Biochemist: How does a nanobody grip a site that combines a proline-rich loop, exposed strand backbone and helices bearing both greasy and charged side chains? That is the problem posed by this acyl-CoA thioester hydrolase from Verrucomicrobiales.

The target sequence: MSDGASPSPQPPSPRYTGTIRVYYFDTDAGGVVHNVAYLRMIEVVRTDLAANLGWTMKEMADTGIVPVVARTEIDYLKPARLGDDLRIEGRLVSFEKIRFHLEFEIFRASDGVLLTRCRQTMVTVNIASGRPQPVLKRWVETFPDLISR

The starting nanobody: QVQLVESGGGLVQAGGSLRLSCAASRRTSSIVDMAWFRQAPGKEREFVAKIGWYPGRTTYGDSVKGRFTISRDKGKNTVYLQMDSLKPEDTAVYYCAASFRFNNLESPSEADYWGQGTQVTVSS

Predicted structure:
């Protein structure tokens, strides 16, 4: 049901699209992608999105500051199957002092059908101490419209 | 919302140089990739050059590689195209493009914003 679901325009947010082929190790015996496999595919695109946002592996190594997943919400709308090419779009929706919010949409590349929607809450953490850290200063400077709270 | 304004076009002799600039008028947009395309009369828009947001990786169309240089200012809302060793074949309207996607902004369908274009004419 659509309680409070009135669409509000969202400002454009920076995003990255990757393509992943479904292989046997992603599927159950019937050739349907296992629900857990979507999370690994999302992580691939999330990693590339982060790199484009200035959070490369070198940046993480140099600073000791890494993103960790605090929450994942995922909607499985239609199944992906063995041999499908999946187009996965990930975007930085908003951020706070120590948290940032990502959204992912997974489409079947052949016909553009939306298969899966995912939202993730990330926390910025110092790897040595385990303590929360501020999001990248570059994000605050470049994307002021994405600051929430 | 976002407006892209090109400048620097004009008439130049073959072998000469021009520098184009494109400024994004921004209020609320999250522009990441910026690029130049060109369109000669009767032809489709052709990719010329792209520059990414960070670390600012550049990509060039084969016909301009080695002759054209794309760059971006420190504030990242102005992009430049330095065009050296110009040829009559470079004659076209040059368009600035931008995107809020980190996709391959090498096709016109991947642009989210367009400028109005600036004419470059290279005489023999």
């Amino acid at each position: 049901m659509s309680d409070g679901a009135s669409p509000s325009p969202q400002p454009p947010s920076p995003r990255y699209t990757g393509t992943i082929r479904v292989y046997y190790f992603d599927t159950d015996a019937g050739g349907v992608v296992h629900n857990v496999a979507y999370l690994r595919m999302i992580e691939v695109v999330r990693t590339d999105l982060a790199a484009n946002l200035g959070w490369t592996m070198k940046e993480m190594a140099d600073t000791g500051i890494v993103p960790v997943v605090a929450r994942t919400e995922i909607d499985y709308l239609k199944p992906a199957r063995l041999g499908d090419d999946l187009r996965i779009e990930g975007r930085l929706v908003s951020f706070e002092k120590i948290r940032f919010h990502l959204e992912f949409e997974i489409f079947r590349a052949s016909d553009g059908v939306l298969l899966t929607r995912c939202r993730q809450t990330m926390v910025t953490v110092n790897i040595a101490s385990g303590r929360p850290q501020p999001v990248l200063k570059r994000w605050v400077e470049t994307f002021p419209d994405l600051i929430s709270r | 919302q976002v407006q892209l304004v090109e400048s620097g076009g004009g008439l130049v002799q073959a072998g000469g140089s021009l520098r184009l600039s494109c400024a994004a008028s921004r209020r609320t947009s999250s522009i990441v990739d910026m690029a130049w395309f060109r369109q000669a009369p009767g032809k489709e828009r052709e990719f010329v050059a792209k520059i990414g947001w960070y670390p600012g990786r550049t990509t060039y169309g084969d016909s301009v590689k080695g002759r054209f240089t794309i760059s971006r200012d420190k504030g990242k809302n102005t992009v430049y195209l330095q065009m050296d060793s110009l040829k009559p074949e470079d004659t076209a309207v040059y368009y600035c493009a931008a995107s809020f996607r980190f996709n391959n902004l090498e096709s016109p369908s991947e642009a989210d914003y367009w400028g109005q274009g600036t004419q470059v004419t290279v005489s023999s």

Structural biologist: Every structure and binding outcome here is computed, not measured. Numbering runs sequentially along each chain, without an antibody scheme. Initially, the binder's Trp53 in CDR2 lies against target Leu53, Arg138, Thr142 and Phe143, while CDR3 runs alongside target Arg15.

Biochemist: Would F100K, in CDR3, be a gain or a loss for binding?

Structural biologist: A large predicted loss. Phe100 rests on target Pro12 and Arg15 and hydrogen-bonds to the arginine, backbone to backbone. With lysine, no reliable pose emerges, perhaps because its positive charge repels Arg15.

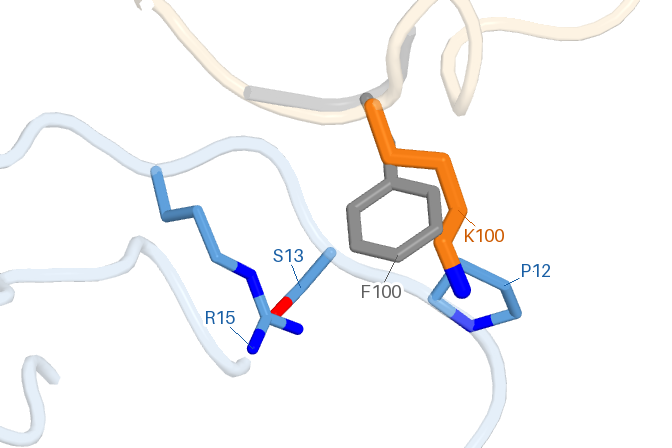
F100K overlaid on the earlier pose near target Pro12 and Arg15, with the old side chain gray, the new one orange and target residues blue. In every panel, a dashed line is a polar contact in that particular model; some don't hold up in repeat predictions, and the text doesn't count them.

Biochemist: How would you describe the impact of Y54I, in CDR2?

Structural biologist: Negligible, by prediction. Tyr54 touches target Gly54 and Arg138, hydrogen-bonding to the latter; isoleucine leans on target Asn52 instead. That hydrogen bond seems dispensable. The baseline, our best design so far, stays unchanged.

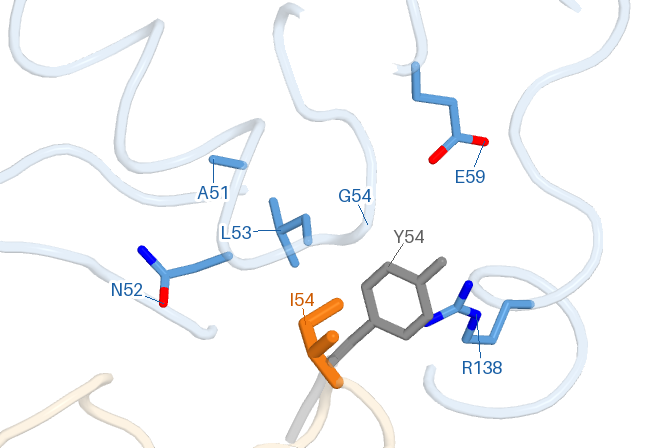
Y54I with target Asn52, Gly54 and Arg138.

Biochemist: Should V32I, G52M, F100D and R101E go into affinity maturation together?

Structural biologist: No; they are predicted to undermine binding badly. Originally, Val32 in CDR1 meets target Phe143, binder Gly52 has no stable contact, and Phe100 and Arg101 flank target Arg15. Acids might seem suited to that arginine, but this candidate finds no dependable pose, and no single change can be blamed.

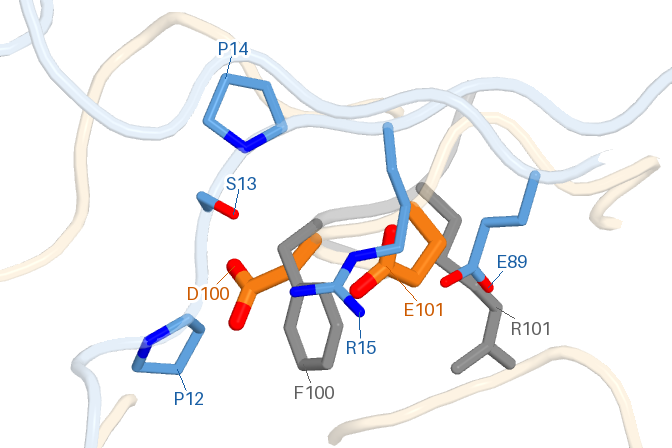
F100D and R101E overlaid on the earlier pose near target Pro12 and Arg15.

Biochemist: Is combining R27S, S30T, R101L and Y113R a gain or a loss?

Structural biologist: A large computed loss, with no convincing placement. Arg101 lies against target Arg15, but the others only graze the target: Arg27 at Asp145, Tyr113 at Pro12, and Ser30 around Pro14 and Phe143. Those contacts don't reveal the cause.

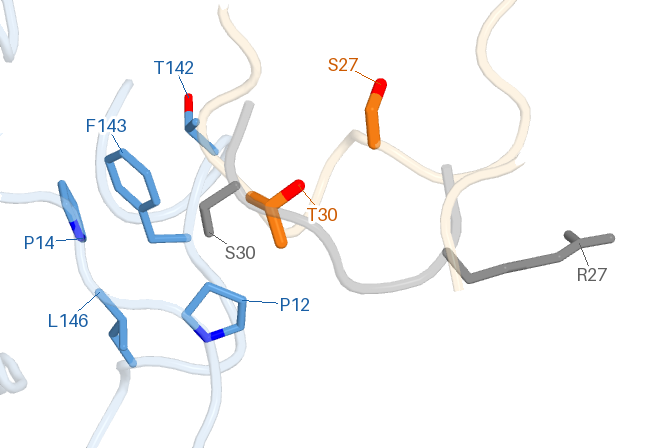
S30T and R27S, shown with target Pro12, Pro14 and Phe143.

Biochemist: What is the impact of S29Y, V32I, W53M and F102I?

Structural biologist: Negative, the model suggests, and the nanobody docks differently. Binder residue 102 leaves target Arg15 and Tyr16 for Arg138, Thr142 and Phe143, which Trp53 had covered. Met53 meets target Pro12 and Phe143, Tyr29 reaches target Tyr16, and Ile32 stays on Phe143. The two original aromatics may help fix the orientation.

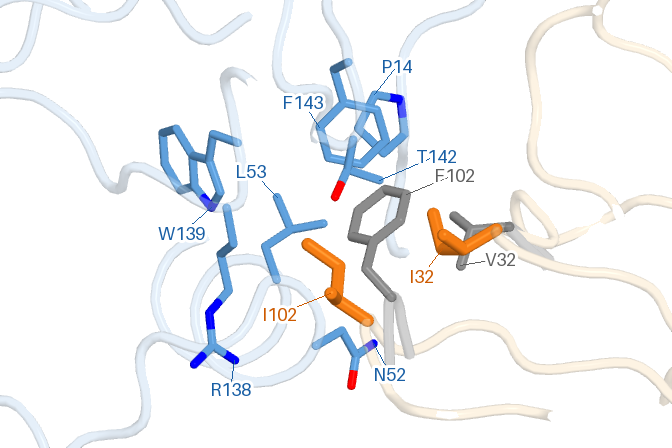
F102I and V32I near target Leu53, Arg138 and Phe143, with the old binder overlaid on the new pose.

Biochemist: Should we take T28S, F100T, R101D and N103T forward?

Structural biologist: No; predicted binding weakens. Asp101 forms a salt bridge with target Arg15, but the pose shifts, and Thr100 lacks the backbone hydrogen bond to that arginine. Thr103 only brushes it, Ser28 drifts from target Asp145, and Tyr54 loses its bond to target Arg138. A charge pair evidently doesn't guarantee a better interface.

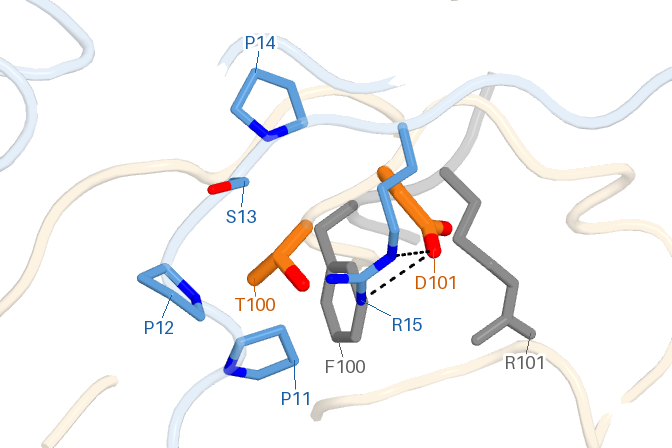
F100T and R101D with target Pro12, Pro14 and Arg15.

Biochemist: Would F102L alone be a gain or a loss?

Structural biologist: A large loss in the prediction, which yields no trustworthy pose. Phe102 bonds to the backbone of target Arg15 and nestles among target Tyr16, Leu49, Asn52 and Leu53. Leucine is greasy too, but probably cannot fill that space as a flat ring does.

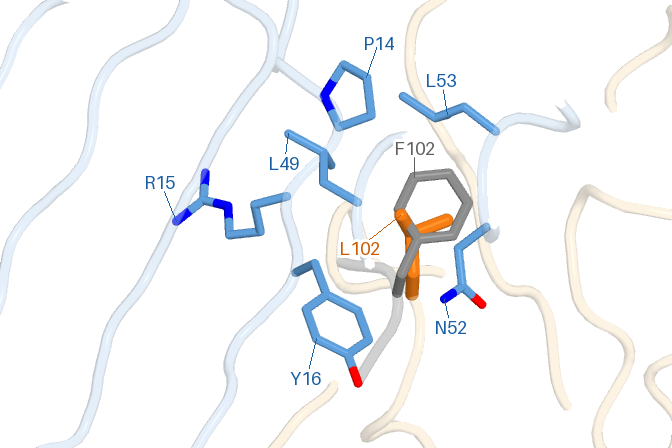
F102L with target Tyr16, Leu49, Asn52 and Leu53.

Biochemist: And how would you describe F102W?

Structural biologist: Strongly negative, most likely. The model cannot settle on a complex. Tryptophan keeps an aromatic ring, but may be too bulky for the space Phe102 occupies between target Tyr16 and the helix.

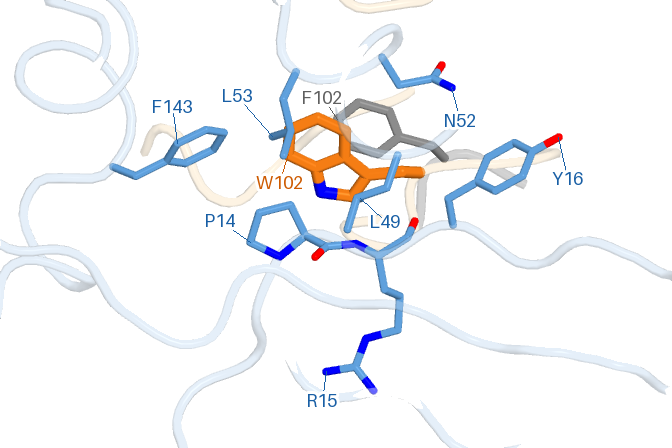
F102W overlaid on the earlier pose near target Tyr16, Leu49 and Leu53.

Biochemist: Should S30N, in CDR1, go into the maturation round?

Structural biologist: Yes; it is predicted to boost binding. Where serine only skimmed the target, asparagine hydrogen-bonds to the backbone of target Pro11 and Pro12 and packs against Pro11, Pro14 and Phe143. Proline backbones offer carbonyl acceptors but no NH, so a longer donor plausibly suits them. This becomes the baseline.

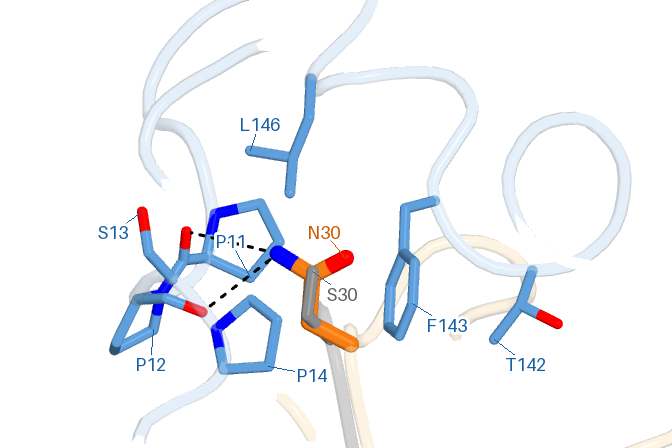
S30N with target Pro11, Pro12, Pro14 and Phe143.

Biochemist: On that baseline, are T28S, F100N, R101N and S107R a gain or a loss?

Structural biologist: A predicted gain, and all are carried forward. Ser28 keeps the hydrogen bond Thr28 now makes to target Asp145. Asn100 retains the contact with target Pro12 and the backbone bond to Arg15, Asn101 still lies against Arg15, and Arg107 makes no lasting contact. Binder Asp112 gains a salt bridge to Arg15. Removing the neighbouring positive charge at 101 may help, though no change is isolated.

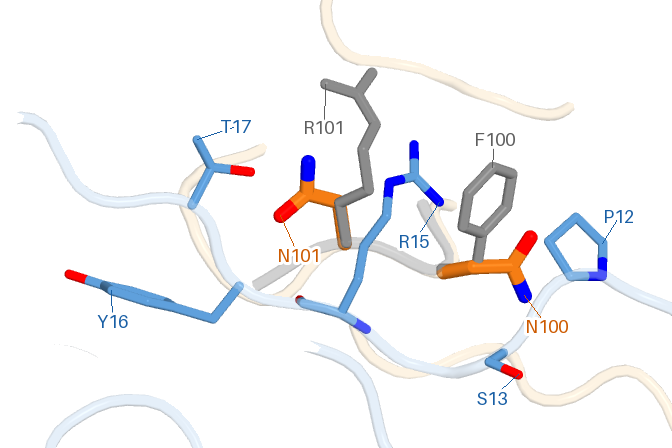
F100N and R101N with target Pro12, Arg15 and Thr17.

Biochemist: What impact do N30S, V32L, Y54I and F102W have?

Structural biologist: Strongly negative, by computation, leaving no credible pose. They remove Asn30's bonding side chain and alter residues touching target Phe143, Arg138 and Tyr16. F102W was damaging alone earlier, so it is a suspect, but the others may contribute.

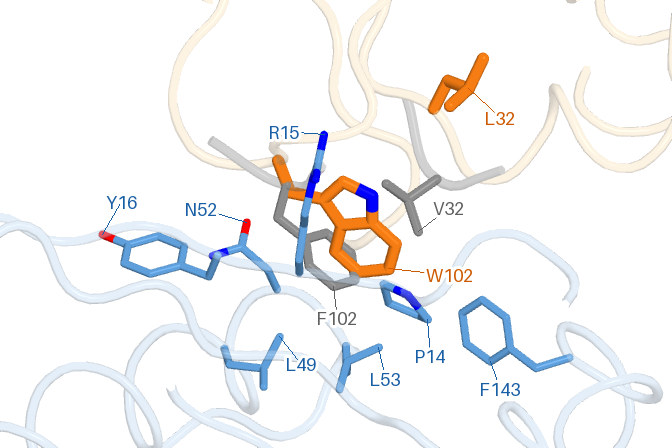
F102W and V32L with target Tyr16, Leu53 and Phe143.

Biochemist: Does F102S belong in the maturation round?

Structural biologist: No; it is expected to weaken binding. Serine keeps the backbone bond to target Arg15 and adds hydrogen bonds there and to Asn52, but abandons target Pro14, Tyr16, Leu49 and Leu53. Despite new contacts from Val32 and Asn101, Trp53 loses its hold on target Phe143 and its bond to Thr142. Polar bonds apparently cannot replace the ring's packing.

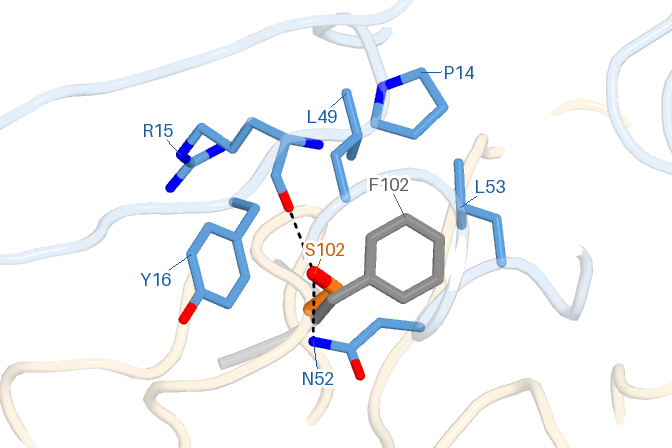
F102S with target Arg15, Tyr16 and Asn52.

Biochemist: Would V32I by itself be a gain or a loss?

Structural biologist: A large modelled loss. Isoleucine keeps valine's contact with target Phe143 and adds Pro14, yet Asn30 loses its bond to target Pro11. The extra carbon may nudge CDR1 out of position, though the contacts only partly explain so large a drop.

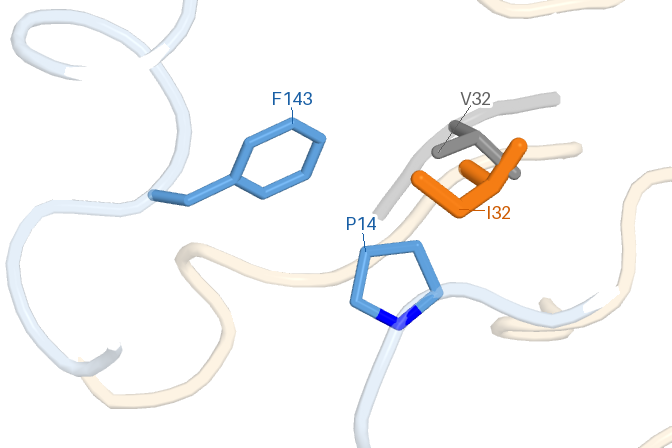
V32I with target Pro14 and Phe143.

Biochemist: How would you describe N30A?

Structural biologist: Negative, most likely. Alanine touches target Pro12 and Ser13, but its methyl cannot bond to the loop's backbone. Asn100 also loses target Pro12, and Phe102 loses target Tyr16, suggesting that the amide steadies the wider interface.

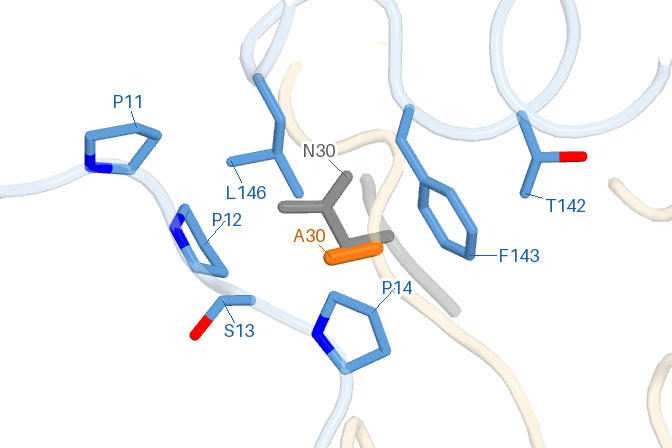
N30A with target Pro11, Pro12 and Ser13.

Biochemist: Should W53M, Y54Q, F102P and Y113F go forward?

Structural biologist: No; predicted binding falls sharply, and no pose is well supported. The candidate strips the aromatics from the target's helices and changes Tyr113, which just brushes target Pro12. Proline also lacks a backbone NH to offer target Arg15. Their separate effects are unresolved.

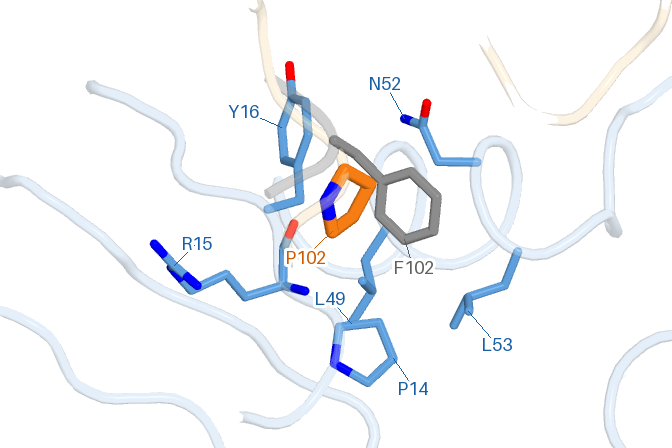
F102P overlaid on the earlier pose near target Arg15, Tyr16 and Leu53.

Biochemist: Which design comes out best, and what does this target want?

Structural biologist: The one carrying T28S, S30N, F100N, R101N and S107R. It is predicted to bind far better than the start, though its interface is modelled with only moderate confidence.

Its sequence: QVQLVESGGGLVQAGGSLRLSCAASRRSSNIVDMAWFRQAPGKEREFVAKIGWYPGRTTYGDSVKGRFTISRDKGKNTVYLQMDSLKPEDTAVYYCAASNNFNNLERPSEADYWGQGTQVTVSS

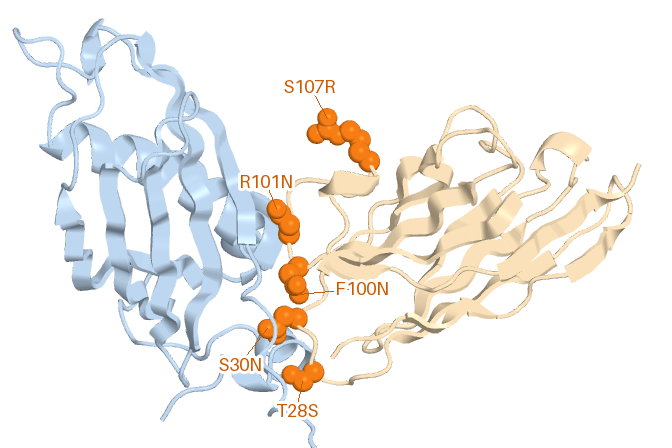
The final complex, with the target pale blue, the binder pale orange and side chains that differ from the start as orange spheres.

Structural biologist: The predictions favor a hydrogen-bonding amide at binder position 30 for the proline-rich loop, a compact valine at 32 against target Phe143, and phenylalanine at 102 among target Tyr16, Leu49 and Leu53. Trp53 spans the helices and seems worth keeping, though it is never changed alone; position 54 tolerates isoleucine.

Around target Arg15, they favor preserving the backbone bonds from binder residues 100 and 102, with neutral asparagines at 100 and 101 accepted as part of a set and Asp112 supplying the countercharge. Binder Ser28 bonds to target Asp145, and Asn103 to the backbone of target Thr17. They argue against lysine at 100, extra bulk at 32, shortening Asn30, and replacing Phe102, even with another hydrophobic residue.